How do you grip a protein surface that mixes grease with charge? Our target is tRNA 2-thiouridine synthesizing protein D from Umboniibacter, and the site is largely helical, with leucines and isoleucines lying beside glutamates. A binder has to cover the hydrocarbon without stranding those charges away from water. All the structures and outcomes here are computed predictions, and none is a laboratory measurement.

Here is the target: MKFSLLISCAPQLSEMHHNALSFAQAVLDSGHTLESVFFWGEGTSTALKTSVSPRDEHDAATLWRDIAALGGTDLNVCIASATRRGILNKSEAKRHDLPDATVASGFNIVGLGALIEAELSADRVVRF

And here is our starting antibody Fv: VH: QVQLVESGGGVVQPGGSLRLSCAASGFTFSKNFMHWVRQVPGKGLEWVAIIFSDGEIKYYADSVQGRFTISRDNSKKTLFLRMNSLRAEDTAVYYCAKLSVERGFAFYWGQGTLVTVSS VL: DIQMTQSPSTLSASVGDRVTITCRASQGVDKYFAWYQQKPGKAPKLLIYKASSLESGVPSRFSGSGSGTEFTLTITSLQPEDFATYYCQQISNTVTFGQGTKVEIK

Co-folded model of the target and the binder:
């Protein structure tokens, strides 16, 4: 069965974000396919490469990269939410006269069209 | 044949609220993505919001984020736009639109309903 | 957001003329590109989808071409019913429209 996840909650402020990580792991452990994880709204903060976690907390971006490595999963950030939050790829950073991208390694900034296509292709889309 | 009929437009003062409706027929409403788009009379088109087929995923233009709420009732084949904290710049014809997967995500449109925000 | 710039903003032409409207995107746009016709007091009507595919019921004098950042709508042999405003649209990142091109018949 093909799953995609939509994550609108911030990793630092929401127990629901941790539930999403657990669900993603369970999908893989059950032998299902995790096609993609989309971060939108407050969830896009997961992909900011300048984020720093306190020493006693796990870095959410690293946890998602580990899941993506296990499942061959795309980690996608909605461009509409990302730009508002300063999460930019190389071309967007250049357009704003910034020296480098701010999106974390392993995450892709994608548009609304890609999100619509993911909704159409997955067997189950689960929202957090 | 896709048919979309908007209603609920009218005149309202700044700071007021309105709720627009769009009655849909001629397609399986519950399987389709729906949009609102607006047009200031004599001006161009501005996208307002999308709602996904099950009603859970919603996106808004920056100009309306936090003030407008898109929703749907799939059993009644109806799309809604609740507009709060209305401003003069929200004056426009509001169109309901259906996304067509077969047409590369292009829109089929209703006839629109006019919203006027004036003192 | 991808900015969509149409040219010209207004165009005057005679019946039978060939007219070309261009739409330039600030970033590359893929298959999610469309052209609409809007007559006064009416809703927009789909003309061209996926940049070059003609919608059902649209006369063959309309055609679309282009890819990446440059797209064109061409009307061969302009007819009186083609008086309208034309809009380009992309949905690759968000949904944005060009500012419109008003075609006036002389």
């Amino acid at each position: 069965m093909k799953f995609s996840l939509l994550i609108s909650c911030a990793p630092q402020l929401s127990e629901m974000h941790h539930n999403a990580l657990s669900f993603a792991q369970a999908v893989l452990d059950s032998g299902h396919t995790l096609e993609s994880v989309f971060f939108w709204g407050e969830g896009t903060s997961t992909a900011l490469k300048t984020s720093v976690s306190p020493r006693d907390e796990h870095d959410a971006a690293t946890l998602w990269r580990d899941i993506a490595a296990l499942g061959g999963t795309d980690l996608n950030v909605c461009i509409a939410s990302a730009t508002r939050r300063g999460i930019l790829n190389k071309s967007e950073a250049k357009r704003h006269d910034l020296p480098d991208a701010t999106v974390a390694s392993g995450f892709n900034i994608v548009g609304l069209g890609a999100l619509i296509e993911a909704e159409l292709s997955a067997d189950r889309v689960v929202r957090f | 044949q896709v048919q979309l009929v908007e209603s609920g437009g009218g005149v309202v003062q700044p700071g007021g609220s309105l709720r627009l409706s769009c009655a849909a027929s001629g397609f399986t409403f519950s399987k389709n993505f729906m949009h609102w788009v607006r047009q200031v009379p004599g001006k161009g088109l501005e996208w307002v919001a999308i709602i996904f087929s099950d009603g859970e995923i919603k996106y808004y233009a920056d100009s309306v984020q936090g003030r407008f709420t898109i929703s749907r009732d799939n059993s009644k084949k109806t799309l809604f736009l609740r507009m709060n904290s209305l401003r003069a710049e929200d004056t426009a014809v509001y169109y309901c639109a259906k996304l067509s997967v077969e047409r590369g995500f292009a829109f089929y449109w209703g006839q629109g309903t006019l919203v006027t925000v004036s003192s | 957001d991808i900015q969509m710039t149409q040219s010209p903003s207004t165009l005057s032409a005679s019946v039978g003329d060939r007219v070309t409207i261009t739409c330039r995107a600030s970033q590359g746009v893929d298959k999610y590109f469309a052209w609409y016709q809007q007559k006064p007091g009416k809703a927009p009507k789909l003309l061209i989808y996926k940049a070059s595919s003609l919608e059902s019921g649209v006369p063959s004098r309309f055609s679309g071409s282009g890819s990446g950042t440059e797209f064109t709508l061409t009307i061969t042999s302009l007819q009186p019913e083609d008086f309208a405003t034309y809009y380009c649209q992309q949905i690759s990142n968000t949904v944005t429209f060009g500012q419109g091109t008003k075609v006036e018949i002389k």

Numbering runs sequentially along each chain, with no antibody scheme applied. Each mutant is compared with the baseline, the best design up to that point.

We begin with heavy-chain Ile50Asp and Phe52Trp, plus light-chain Lys31Ala. In simulations of the complex, this mutant is predicted to bind far less favorably than the baseline, and no reliable pose emerges. In the baseline, heavy-chain Ile50 rests on target Leu112, and Phe52 covers target Leu112, Leu115, Ile116 and Glu119, while the light-chain lysine makes no lasting contact. A carboxylate and a larger ring may both be awkward in that oily patch.

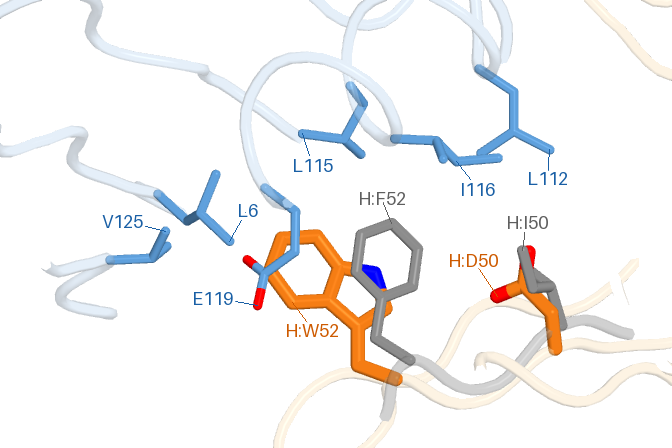
Heavy-chain Phe52Trp and Ile50Asp are laid onto the earlier pose near target Leu112, Leu115, Ile116 and Glu119, with old side chains gray, new ones orange and target residues blue. Only one of the repeated predictions is pictured each time, with dashes for its possible hydrogen bonds; the text counts only contacts that most of the models share.

Against the target, heavy-chain Tyr59Trp makes for a better predicted binder, and becomes our baseline. The tyrosine in this CDR-H2 position lies against target Trp40, Cys78 and Leu115. Tryptophan keeps the latter two and trades Trp40 for Ala80 and Leu112. With only one mutation we can assign the credit, and the likely reason is that the broader indole fits this nonpolar surface more fully.

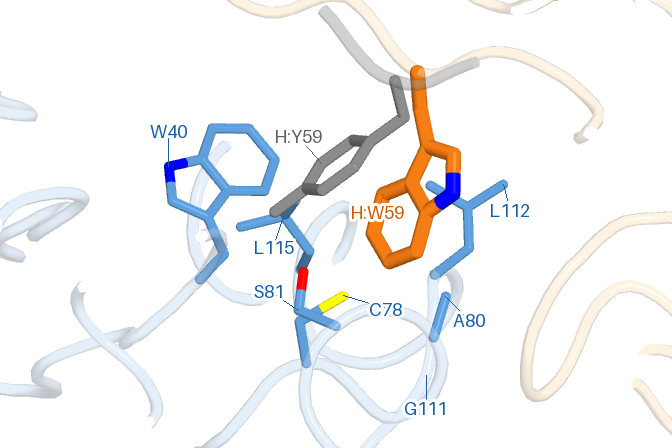
Heavy-chain Tyr59Trp is shown with target Trp40, Cys78, Ala80, Leu112 and Leu115.

Now take heavy-chain Phe33Arg and Ile57Gln with light-chain Tyr32Asp. The predicted interface is far worse, and the antibody finds no convincing placement. In the baseline, heavy-chain Phe33 covers target Ile116, Glu119 and Leu120, Ile57 meets target Leu6 and Trp40, and light-chain Tyr32 hydrogen-bonds to target Glu117. An aspartate facing that glutamate could be repulsive, though we cannot separate the three mutations.

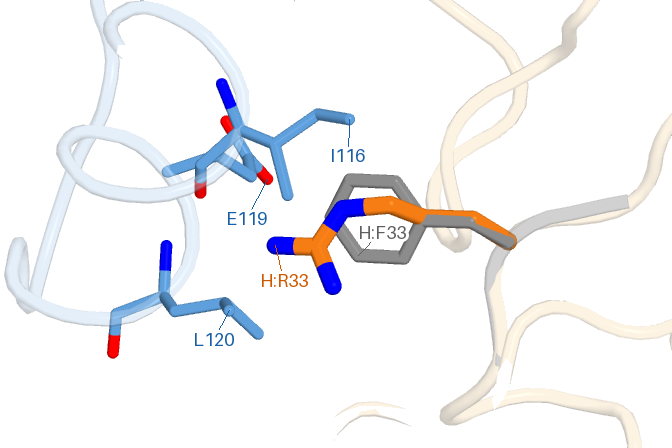
Heavy-chain Phe33Arg is laid onto the earlier pose beside target Ile116, Glu119 and Leu120.

By the model's reckoning, heavy-chain Phe52Thr and Ser53Gly with light-chain Ile91Val give a far weaker binder, again without a trustworthy pose. All three side chains shrink. The serine only grazes target Glu119, but the isoleucine leans on target Leu112 and the phenylalanine spans the hydrophobic patch, so lost packing is a plausible cause.

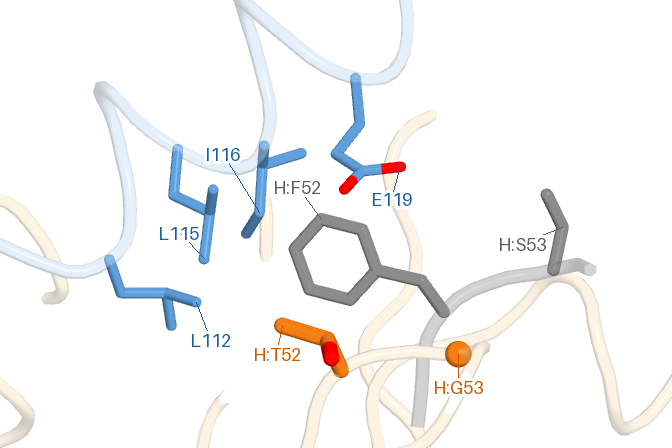
Heavy-chain Phe52Thr and Ser53Gly are shown with target Leu112, Leu115, Ile116 and Glu119.

Next come heavy-chain Phe33Arg, Leu99Asn and Phe107Asp. In simulation this mutant is predicted to bind more favorably, and we carry all three forward. The arginine, in CDR-H1, keeps the contact with target Ile116, gives up Leu120 and forms a salt bridge with Glu119. That suits a residue with a hydrocarbon stem and a charged tip. Heavy-chain position 99 still just brushes target Ile116, and 107 has no steady contact.

Elsewhere, heavy-chain Asp54 sheds an unfavorable approach to target Glu119 and meets Arg127, while the salt bridge from heavy-chain Asp62 to target Arg84 disappears. Notice that the same Phe33Arg mutation appeared in a mutant that fared badly, so a group's result is no verdict on each member.

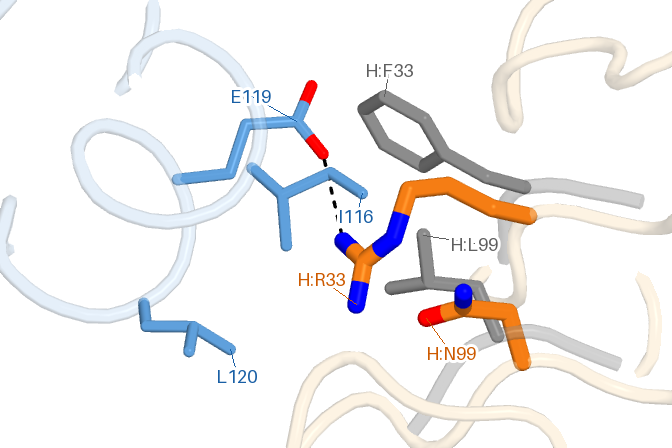
Heavy-chain Phe33Arg and Leu99Asn are shown with target Ile116, Glu119 and Leu120, with the old binder laid onto the new pose.

Heavy-chain Ile57Gln and Val101Leu, with light-chain Asn93Val, make for a better predicted binder, and this is the new baseline. Heavy-chain position 57 still sits on target Trp40 and Leu115, and 101 still skims Leu120. The light-chain valine keeps the backbone hydrogen bond to target Leu112 and adds nonpolar contact with Ile79, which may contribute, though the gain belongs to the three together. Heavy-chain Trp59 also exchanges target Leu115 for Gly111.

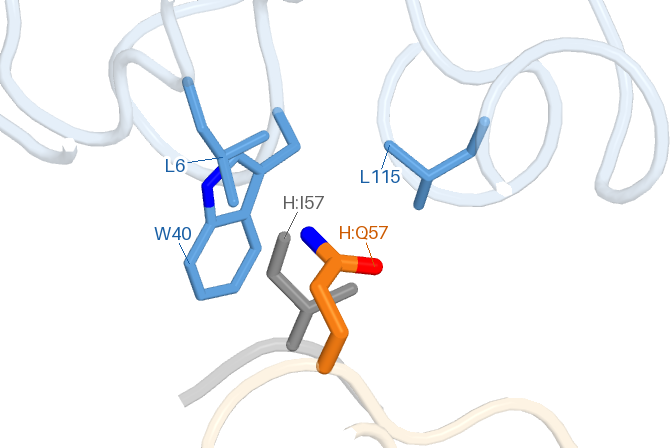
Heavy-chain Ile57Gln is shown with target Leu6, Trp40 and Leu115.

For heavy-chain Arg33Val, Ser100Asp and Arg103Lys, the modelled interface is likely worse than the baseline's. Valine loses the packing on target Ile116 and the salt bridge to Glu119, while the other two positions remain marginal to Leu120. Light-chain Lys50 also loses its salt bridge to target Glu117. New contacts, including a hydrogen bond from heavy-chain Ser53 to target Glu119, apparently do not compensate.

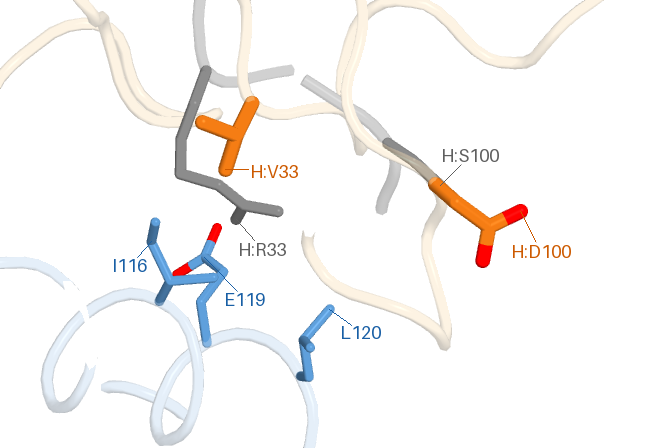
Heavy-chain Arg33Val and Ser100Asp are shown with target Ile116, Glu119 and Leu120.

The model rates heavy-chain Phe52Tyr with light-chain Ile91Leu and Thr94Arg a much weaker binder. The tyrosine loses phenylalanine's contact with target Ile116, perhaps because its hydroxyl is hard to bury. The leucine preserves the backbone hydrogen bond to target Gly113, and the arginine only grazes target Ala80 and Leu112. Heavy-chain Asp54 also stops packing against target Arg127.

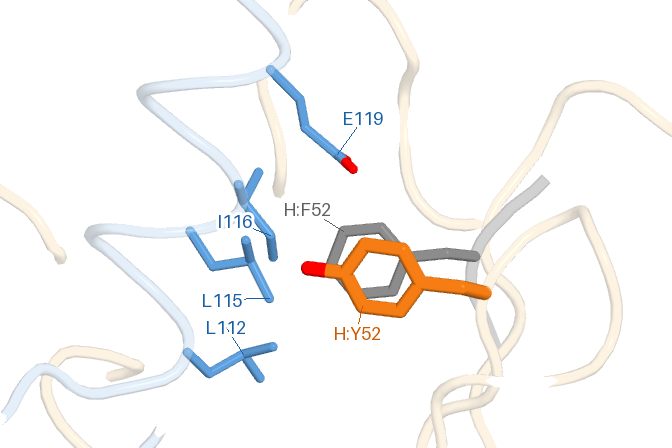
Heavy-chain Phe52Tyr is shown with target Leu112, Leu115, Ile116 and Glu119.

Consider heavy-chain Glu102Met with light-chain Tyr32Lys and Ile91Tyr. In the simulated complex, this mutant is predicted to bind less favorably. Yet the new tyrosine adds packing on target Gly113 and Ile116 and a hydrogen bond to Glu117, which the lysine also reaches. The methionine stays peripheral. Light-chain Lys50 loses its salt bridge, so the newcomers may simply displace an existing partner of that glutamate.

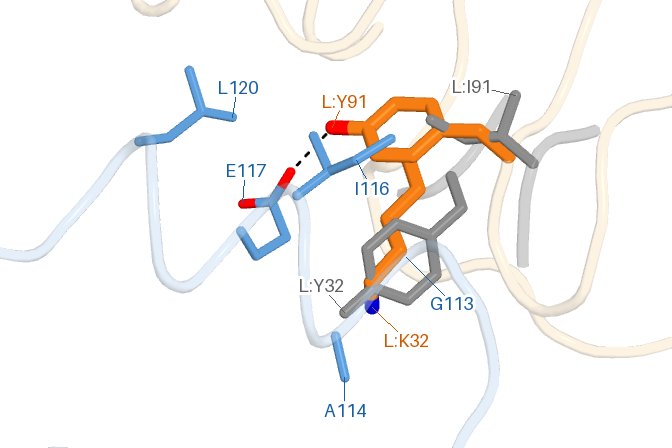
Light-chain Ile91Tyr and Tyr32Lys are shown with target Gly113, Ile116 and Glu117.

Heavy-chain Asp54Tyr and Gln57Ile, with light-chain Tyr32Lys, make for a far worse predicted binder. The tyrosine still touches target Arg127 but cannot keep aspartate's salt bridge, and the isoleucine meets the same neighbors as glutamine. Heavy-chain Glu56 takes over the pairing with target Arg127, and light-chain Lys32 replaces Lys50 at target Glu117. Evidently salt bridges need not be interchangeable, although these swaps hardly explain so large a drop.

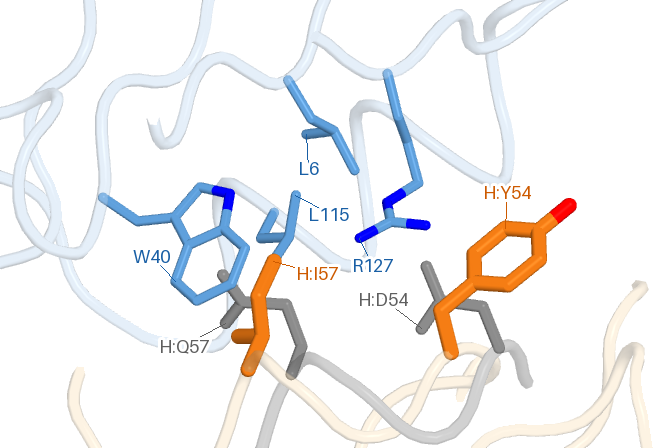
Heavy-chain Gln57Ile and Asp54Tyr are shown with target Trp40, Leu115 and Arg127.

With heavy-chain Ile50Val and light-chain Ser92Asn and Val95Thr, the computed interface is far worse. The new valine still meets target Leu112, the threonine stays at its fringe, and the asparagine retains the backbone hydrogen bonds to target Leu112 and Gly113. The contacts do not account for this result.

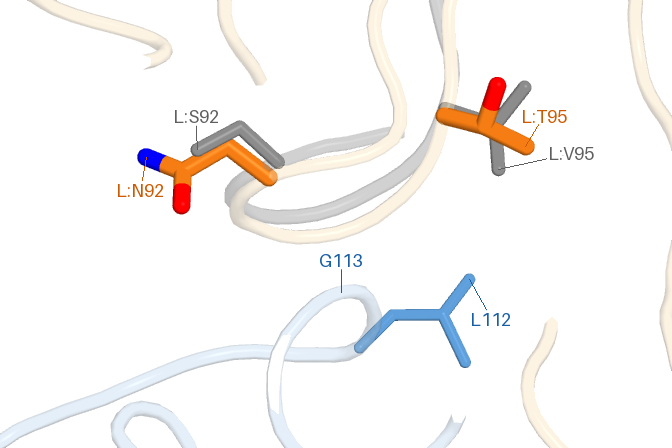
Light-chain Ser92Asn and Val95Thr are shown with target Leu112 and Gly113.

By the model's estimate, heavy-chain Arg103Pro and Gly104Arg with light-chain Tyr32Phe give a far weaker binder. The proline loses a faint contact with target Leu120, the new arginine packs against that leucine, and the phenylalanine stays on target Gly113. Adding a proline while removing a glycine could strain CDR-H3, but that is conjecture.

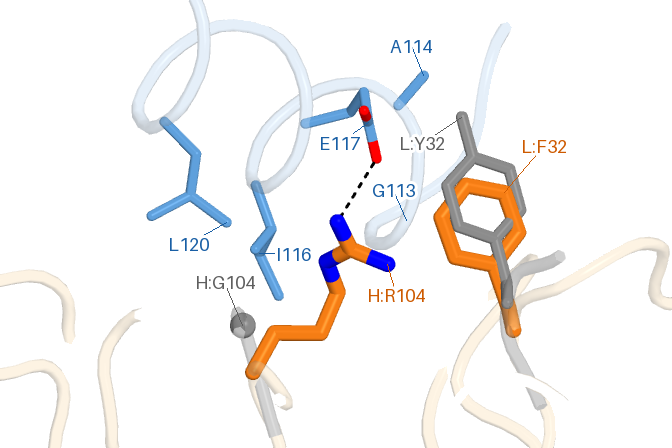
Light-chain Tyr32Phe and heavy-chain Gly104Arg are shown with target Gly113, Ile116, Glu117 and Leu120.

Now we have heavy-chain Glu102His with light-chain Tyr32Leu and Thr94Ile. In simulation this mutant is expected to bind about as favorably as the baseline, which we keep. The leucine holds target Gly113 and adds Glu117, the other two remain marginal, and heavy-chain Trp59 picks up target Phe38. The light-chain Lys50 salt bridge vanishes here too, so its loss alone is probably an incomplete explanation for the earlier declines.

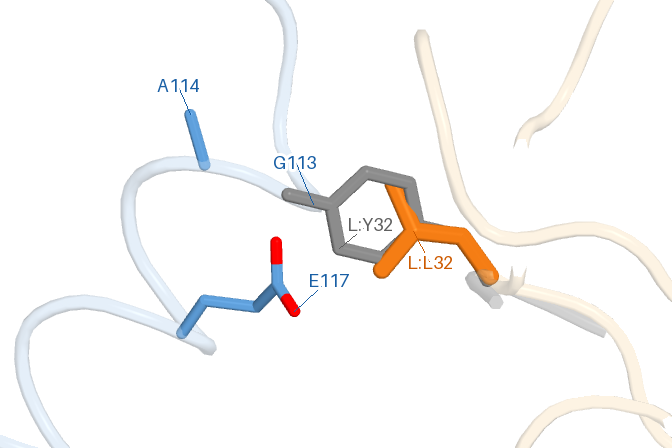
Light-chain Tyr32Leu is shown with target Gly113, Ala114 and Glu117.

Heavy-chain Gln57Ile and Trp59Tyr, with light-chain Val93Asn, make for a worse predicted binder. All three restore starting residues. The isoleucine keeps glutamine's neighbors, but the tyrosine retains only target Leu112, letting go of Cys78, Ile79 and Gly111. The asparagine also leaves target Ile79. This supports the idea that covering that nonpolar patch matters.

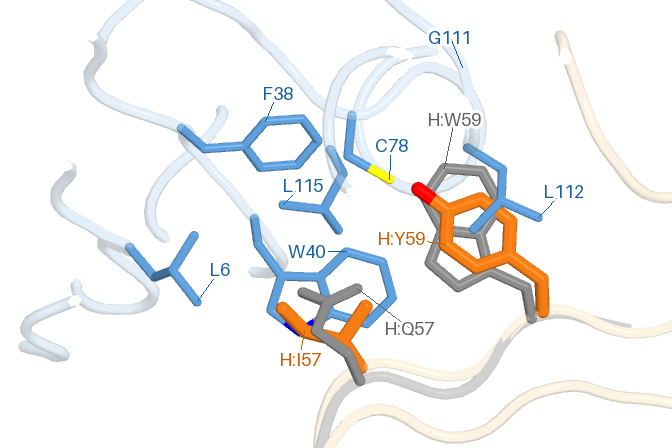
Heavy-chain Trp59Tyr and Gln57Ile are shown with target Trp40, Cys78, Gly111, Leu112 and Leu115.

For heavy-chain Ile50Leu and Glu102Arg with light-chain Ile91Phe, the predicted interface is likely worse. The leucine stays on target Leu112, and the arginine scarcely reaches Leu120. The phenylalanine adds packing on target Gly113 and Ile116, while light-chain Lys50 loses its salt bridge. Once more, an aromatic ring at light-chain 91 brings extra contacts without a better overall outcome.

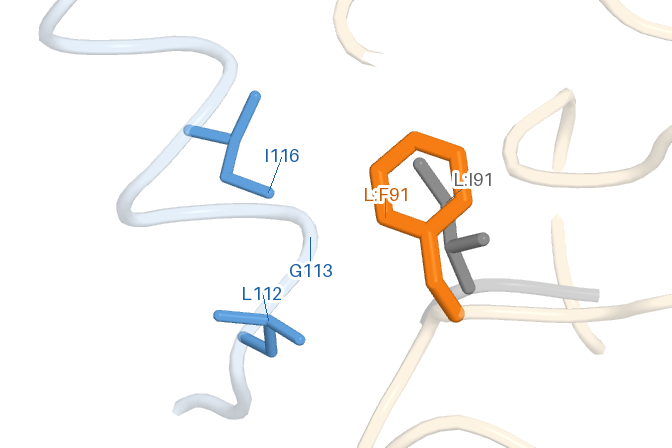
Light-chain Ile91Phe is shown with target Leu112, Gly113 and Ile116.

By the model's reckoning, heavy-chain Leu101Met is about as good a binder as the baseline, which stays. Both side chains only brush target Leu120, so this CDR-H3 position seems indifferent to the exchange.

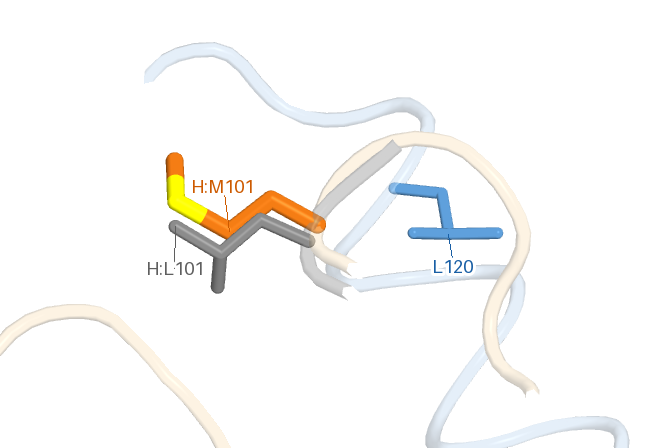
Heavy-chain Leu101Met is shown with target Leu120.

Our best design therefore carries heavy-chain Phe33Arg, Ile57Gln, Tyr59Trp, Leu99Asn, Val101Leu and Phe107Asp, plus light-chain Asn93Val. It is predicted to bind far better than the starting antibody, with a confidently modelled interface.

Its sequence is: VH: QVQLVESGGGVVQPGGSLRLSCAASGFTFSKNRMHWVRQVPGKGLEWVAIIFSDGEQKWYADSVQGRFTISRDNSKKTLFLRMNSLRAEDTAVYYCAKNSLERGFADYWGQGTLVTVSS VL: DIQMTQSPSTLSASVGDRVTITCRASQGVDKYFAWYQQKPGKAPKLLIYKASSLESGVPSRFSGSGSGTEFTLTITSLQPEDFATYYCQQISVTVTFGQGTKVEIK

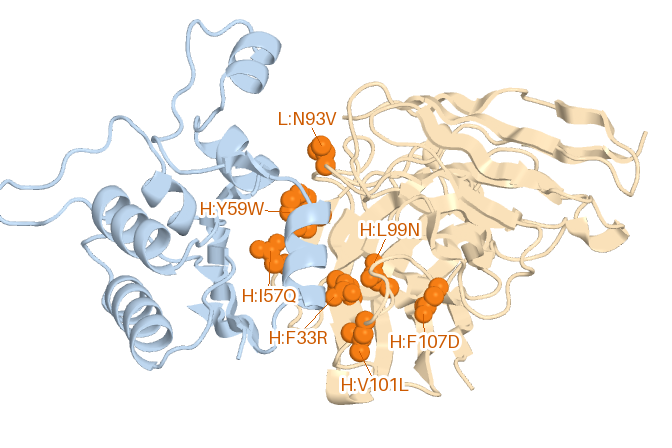
The whole final complex is shown with the target pale blue, the binder pale orange and side chains that differ from the start as orange spheres.

So what does this target want? The predictions favor a nonpolar center, with heavy-chain Ile50 and Phe52 over the patch formed by target Leu112, Leu115 and Ile116. They favor tryptophan at heavy-chain 59, the one gain we can isolate, with light-chain Val93 joining it at target Ile79. Light-chain residues 91 to 93 anchor target Leu112 and Gly113 through backbone hydrogen bonds.

Around that center, the predictions favor complementary charge: heavy-chain Arg33 for target Glu119, heavy-chain Asp54 for target Arg127 and, less certainly, light-chain Lys50 for target Glu117. They count against replacing heavy-chain Ile50 or Phe52, putting an aromatic ring at light-chain 91 or a charge at light-chain 32, and stiffening CDR-H3, though each of those cautions comes from combined mutations.